The surface covered by this nanobody on tRNA-specific adenosine deaminase from Aquifex aeolicus combined β-strand with neighbouring loops. It presented aromatic and aliphatic side chains, exposed backbone groups and charges of both signs.

Target sequence: MGKEYFLKVALREAKRAFEKGEVPVGAIIVKEGEIISKAHNSVEELKDPTAHAEMLAIKEACRRLNTKYLEGCELYVTLEPCIMCSYALVLSRIEKVIFSALDKKHGGVVSVFNILDEPTLNHRVKWEYYPLEEASELLSEFFKKLRNNII

Starting nanobody sequence: QLQLVESGGGLVQPGGSLRLSCEASGFTVSDYNMAWYRQAPGKQRELVAFISDDDPIYYADSVKGRFTISRDNAKNTVYLQMNSLRPEDTAIYYCAKLGSSSPPKNRGYWGKGTPVTVSS

All structures were computer models, and every effect on binding was predicted from them rather than measured. Residues were numbered sequentially along each chain, without an antibody numbering scheme.

At the start, the binder's CDR3 loop touched both the target strand around Trp127 and the target loop bearing Asp117 and Pro119. CDR1 also met target Trp127, CDR2 lay against target Leu102, Tyr129 and Pro131, and the framework reached target Lys104, Val110 and Asn114. Each variant was made from, and compared with, the best design so far, termed the baseline.

The first variant changed aspartate 54 to glycine and lysine 105 to arginine, and was predicted to outperform the baseline. In CDR2, Asp54 had sat near target Glu128, whereas glycine made no persistent contact. Position 105, in CDR3, made none with either side chain. Relief of repulsion between two carboxylates was the likeliest explanation, although the edits were not tested separately. Both were kept.

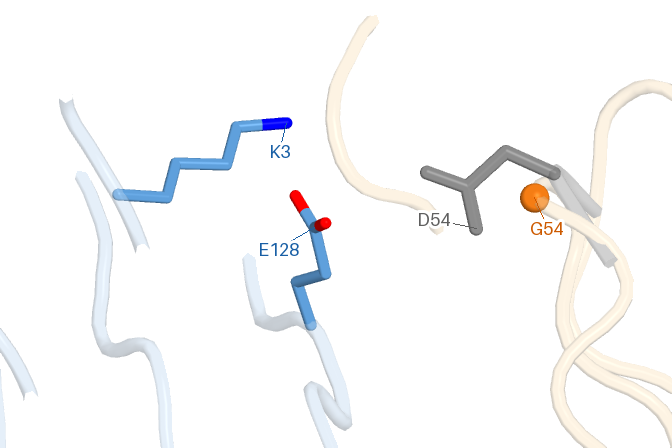
Aspartate 54 to glycine is shown with target Lys3 and Glu128, with the old side chain gray, the new one orange and target residues blue. Here and below, any dashes link polar atoms that lie close in one sampled model; some don't hold up in repeat predictions, and the text doesn't count them.

With leucine 98 to asparagine and arginine 107 to aspartate installed in CDR3, the nanobody was modelled as a far inferior binder. Leu98 had rested against target Trp127, and Arg107 against target Pro119. The variant could not be placed reliably, so its new contacts were unknown. Short polar side chains plausibly made poor partners for these two rings, and the edits were discarded.

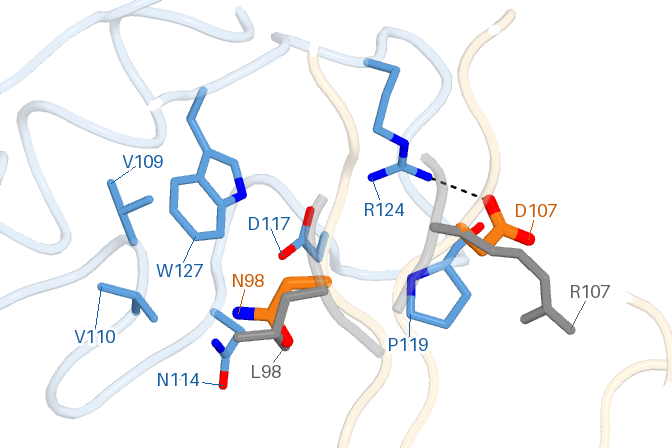
Leucine 98 to asparagine and arginine 107 to aspartate are shown with target residues including Asp117, Pro119, Arg124 and Trp127.

With arginine 107 to glycine alone, the binder was predicted to hold the target more tightly. The packing of arginine on target Pro119 gave way to glancing contacts with target Asp117, Pro119 and Arg124, which did not in themselves explain the gain. Glycine may have eased the loop's conformation or removed a positive charge from the vicinity of target Arg124. This variant became the baseline.

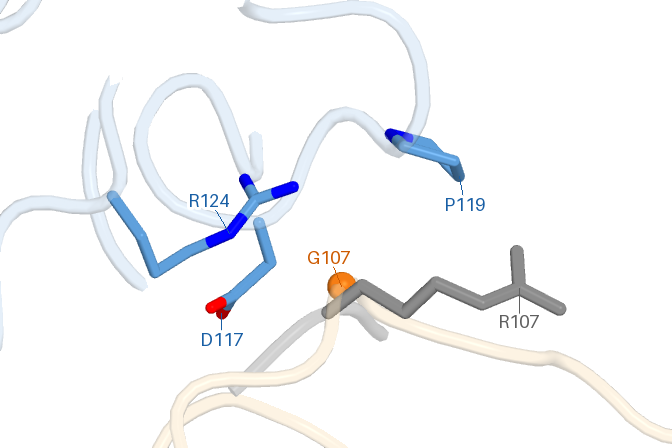
Arginine 107 to glycine is shown with target Asp117, Pro119 and Arg124.

For proline 56 to methionine with arginine 105 to tyrosine, the computed result was about the same binding. In CDR2, Met56 retained proline's contacts with target Tyr129 and Pro131 and added Tyr130. Binder Tyr105, unlike the arginine, engaged the target, lying against His123 and Arg124 and hydrogen bonding to the backbone of Arg124 and Val125. Elsewhere, binder Leu47 lost target Ser111. The added contacts brought no net benefit, and neither edit was retained.

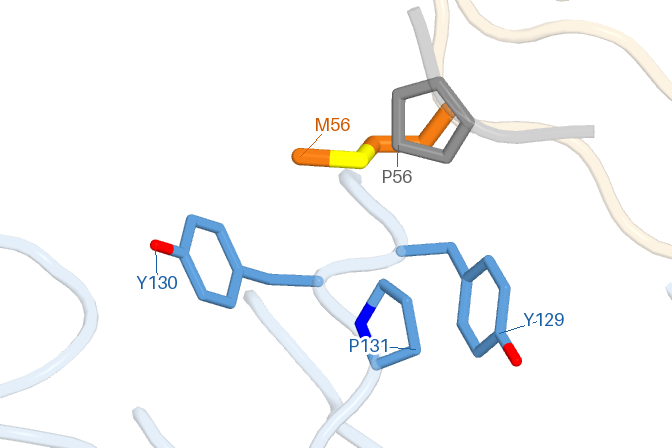
Proline 56 to methionine is shown with target Tyr129, Tyr130 and Pro131.

Changing serine 101 to glutamate and glycine 107 to glutamate was expected to weaken binding greatly. In CDR3, Ser101 had touched target Glu128 and bonded through its backbone to target Lys96. Glu101 formed a salt bridge with that lysine but also brought its charge near Glu128. Binder Glu107 lay on target Pro119, while binder Phe50 lost target Leu102 and Trp127. Repulsion and disturbed packing may have outweighed the salt bridge, and the baseline stood.

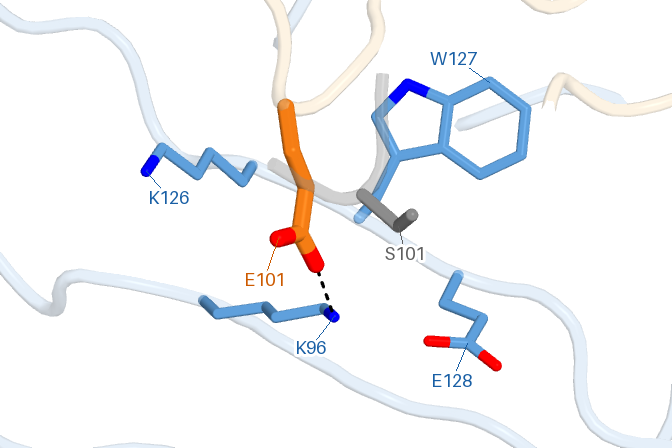
Serine 101 to glutamate is shown with target Lys96, Lys126, Trp127 and Glu128.

The variant carrying leucine 98 to serine and serine 101 to methionine was predicted to underperform the baseline by a wide margin. The original residues had contacted target Trp127, Lys96 and Glu128, but no dependable arrangement emerged for their replacements, which were dropped. This second polar substitution of binder Leu98 suggested that its hydrophobic contact with the tryptophan mattered, though another edit accompanied it each time.

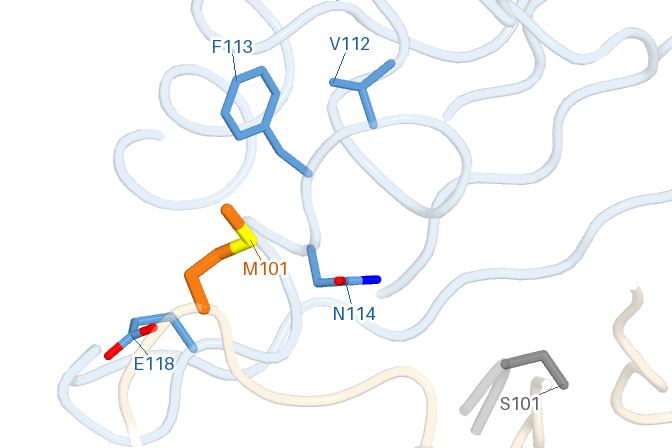
Serine 101 to methionine is shown with target Val112, Phe113, Asn114 and Glu118, with the old binder superimposed on the new pose.

With proline 56 to aspartate installed, the nanobody was modelled as an equivalent binder. Aspartate lay against target Tyr129 and Pro131 just as proline had, suggesting that this position tolerated quite different chemistry. The edit was not carried forward.

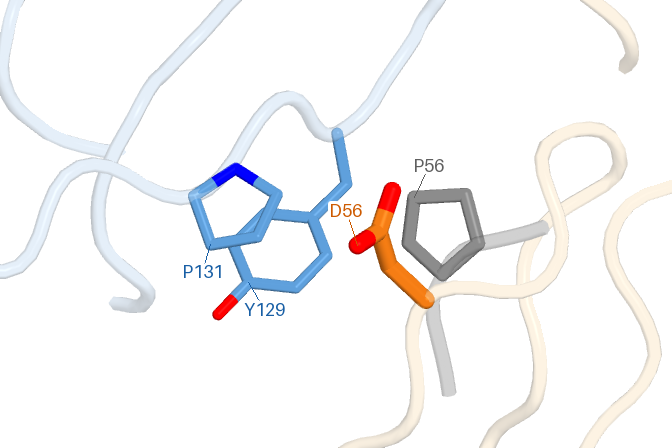
Proline 56 to aspartate is shown with target Tyr129 and Pro131.

With proline 56 to methionine and glycine 108 to tyrosine, the binder was predicted to bind more avidly. In CDR3, Gly108 had offered only a backbone hydrogen bond to target Asp117. Tyrosine preserved it, spread across target Asn114, Asp117, Glu118 and Pro119, and hydrogen bonded to Glu118, as suits a broad ring with a polar tip. Binder Met56 touched target Pro131 without proline's Tyr129 contact, and binder Trp110 lost target Asn114. Since Met56 had earlier appeared in a neutral variant, tyrosine was the more probable contributor. Both edits entered the baseline.

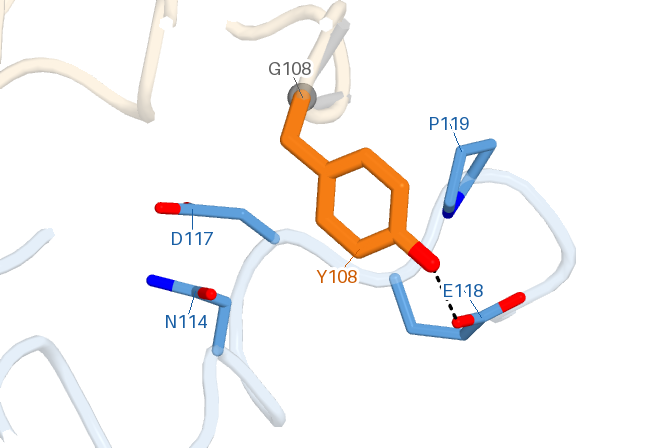
Glycine 108 to tyrosine is shown with target Asn114, Asp117, Glu118 and Pro119.

For asparagine 33 to histidine, in CDR1, the computed result was better binding. Asparagine had leaned on target Trp127; histidine did so too and added a hydrogen bond to its backbone. The imidazole ring probably helped by supplying a flat surface and a polar group together. The edit was kept.

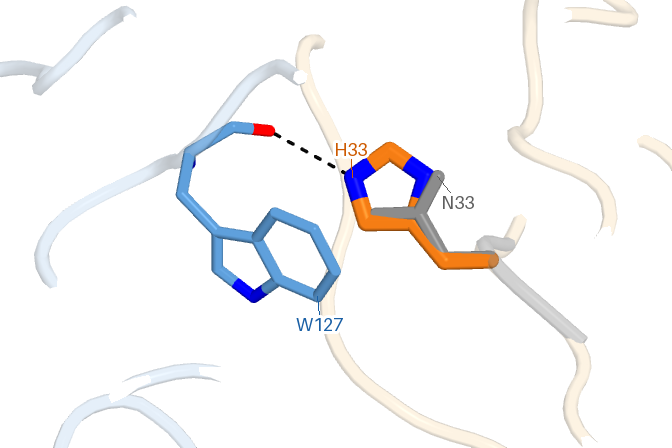
Asparagine 33 to histidine is shown with target Trp127.

Changing serine 102 to glutamate and tyrosine 108 to leucine was expected to weaken binding. CDR3 position 102 only grazed target Lys126 in either form. Leu108 maintained contact with target Asn114 and Asp117, including the backbone bond, but lost Glu118 and Pro119. The salt bridge from binder Asp61 to target Lys104 also disappeared. Leucine's shorter reach and lack of a hydroxyl offered a reasonable explanation, and the variant was set aside.

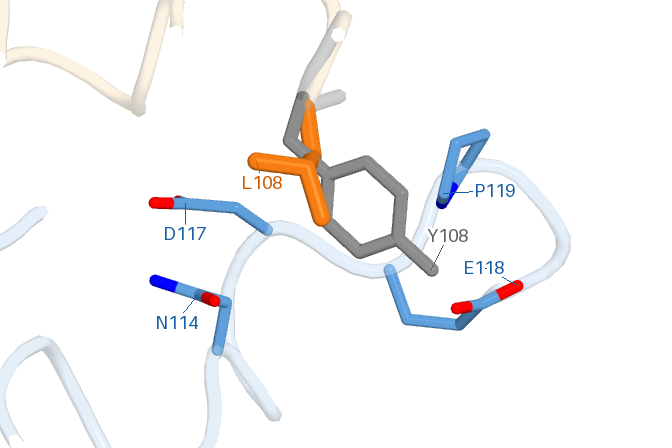
Tyrosine 108 to leucine is shown with target Asn114, Asp117, Glu118 and Pro119.

The pairing of histidine 33 to leucine with tyrosine 108 to asparagine was predicted to fall far short of the baseline. Leu33 still met target Trp127, but its side chain could not hydrogen bond to the backbone there. Asn108 retained only packing against target Asp117. Contacts shifted elsewhere too, with binder Leu98 leaving target Trp127. Weakening two attachment points together may have unsettled the interface, and neither edit survived.

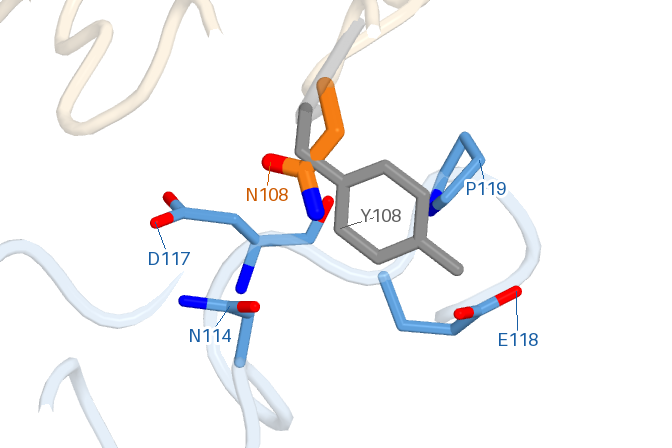
Tyrosine 108 to asparagine is shown with target Asn114, Asp117, Glu118 and Pro119.

With glycine 107 to glutamate and tyrosine 108 to histidine installed, the nanobody was modelled as a much poorer binder. Glu107 rested on target Pro119, which glycine had only brushed, while His108 kept just Asp117 of tyrosine's target partners. The backbone pairing of binder Ser100 with target Trp127 was also lost. The smaller ring, the added negative charge near an acidic target loop, or both could have been responsible. The baseline was unchanged.

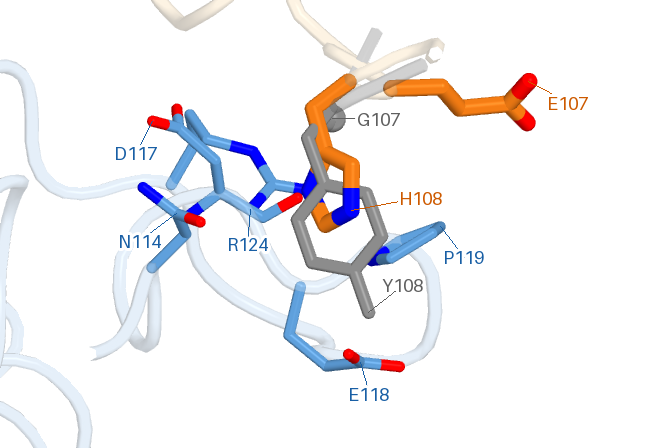
Tyrosine 108 to histidine and glycine 107 to glutamate are shown with target Asn114, Asp117, Glu118, Pro119 and Arg124.

With proline 104 to arginine, in CDR3, the binder was predicted to bind much as before. Proline had made no lasting contact, and arginine merely skimmed target Arg124, consistent with a peripheral position. Proline was retained.

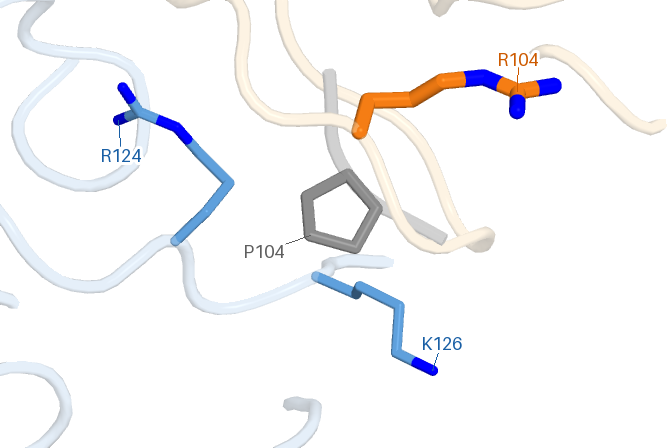
Proline 104 to arginine is shown with target Arg124 and Lys126.

For methionine 56 to valine, proline 103 to threonine and asparagine 106 to glycine together, the computed result was slightly better binding. Val56 contacted target Tyr129 and Pro131, as methionine did in this baseline, and binder position 103 remained at the fringe of target Lys126. Gly106 replaced a faint contact with target Arg124 by a hydrogen bond from its own backbone. Glycine's flexibility may have permitted that bond, but the small gain could not be assigned to one edit. All three were kept.

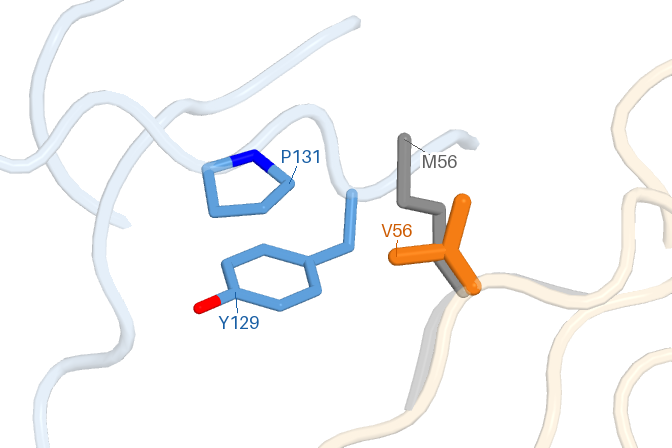
Methionine 56 to valine is shown with target Tyr129 and Pro131.

Changing serine 101 to tyrosine, proline 104 to alanine and tyrosine 108 to lysine was expected to weaken binding. Tyr101 covered target Lys96, Ile98, Trp127 and Glu128, exchanging serine's backbone bond to Lys96 for one to Trp127. Ala104 preserved the contacts that proline by then made with target Arg124 and Lys126. Lys108 kept most of tyrosine's contacts but traded its packing and hydrogen bond at target Glu118 for a salt bridge. That ion pair may not have compensated for the ring, although the contacts did not clearly explain the decline. The edits were rejected.

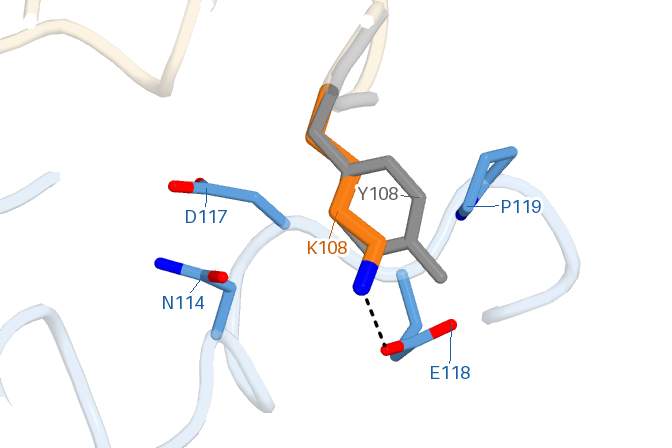
Tyrosine 108 to lysine is shown with target Asn114, Asp117, Glu118 and Pro119.

The best design overall was therefore the fourteenth variant, which had a confidently modelled interface and was predicted to bind far better than the starting nanobody. It differed from the start by His33, Gly54, Val56, Thr103, Arg105, Gly106, Gly107 and Tyr108.

Final sequence: QLQLVESGGGLVQPGGSLRLSCEASGFTVSDYHMAWYRQAPGKQRELVAFISDGDVIYYADSVKGRFTISRDNAKNTVYLQMNSLRPEDTAIYYCAKLGSSSTPRGGYYWGKGTPVTVSS

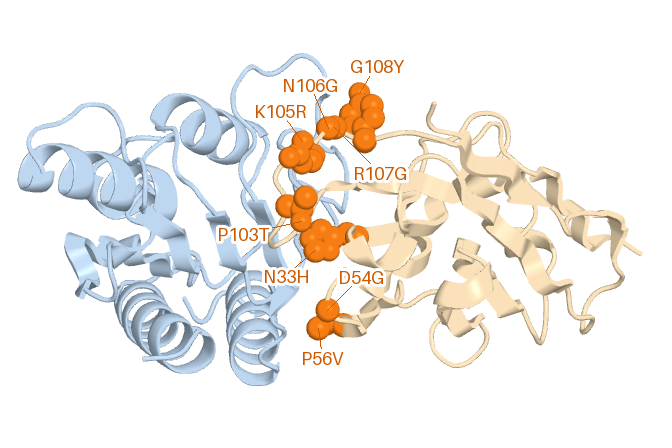
The final complex is shown with the target in pale blue, the binder in pale orange and side chains that differ from the start as orange spheres.

Taken together, the predictions favored a binder that held both the target strand at Trp127 and the target loop from Asn114 to Pro119. At the strand, they favored hydrophobic Leu98 and a side chain at binder position 33 able to pack and hydrogen bond, as histidine did, alongside the backbone pairing of Ser100. At the loop, they favored Tyr108: variants with leucine, asparagine, histidine or lysine there all fared worse, although each carried other edits. The unedited binder residues Tyr37, Leu47, Phe50, Tyr58 and Asp61 completed the interface around target Leu102, Lys104, Val110 and Tyr129.

The predictions also favored glycine at binder position 107 and, less certainly, glycine at 54 and 106 and serine at 101, while position 56 was permissive. They argued against polar replacements for Leu98 and against acidic residues at binder positions 54, 101 and 107, near the target's own carboxylates, though this evidence came from combined edits. Extra contacts or a new salt bridge did not by themselves ensure stronger predicted binding.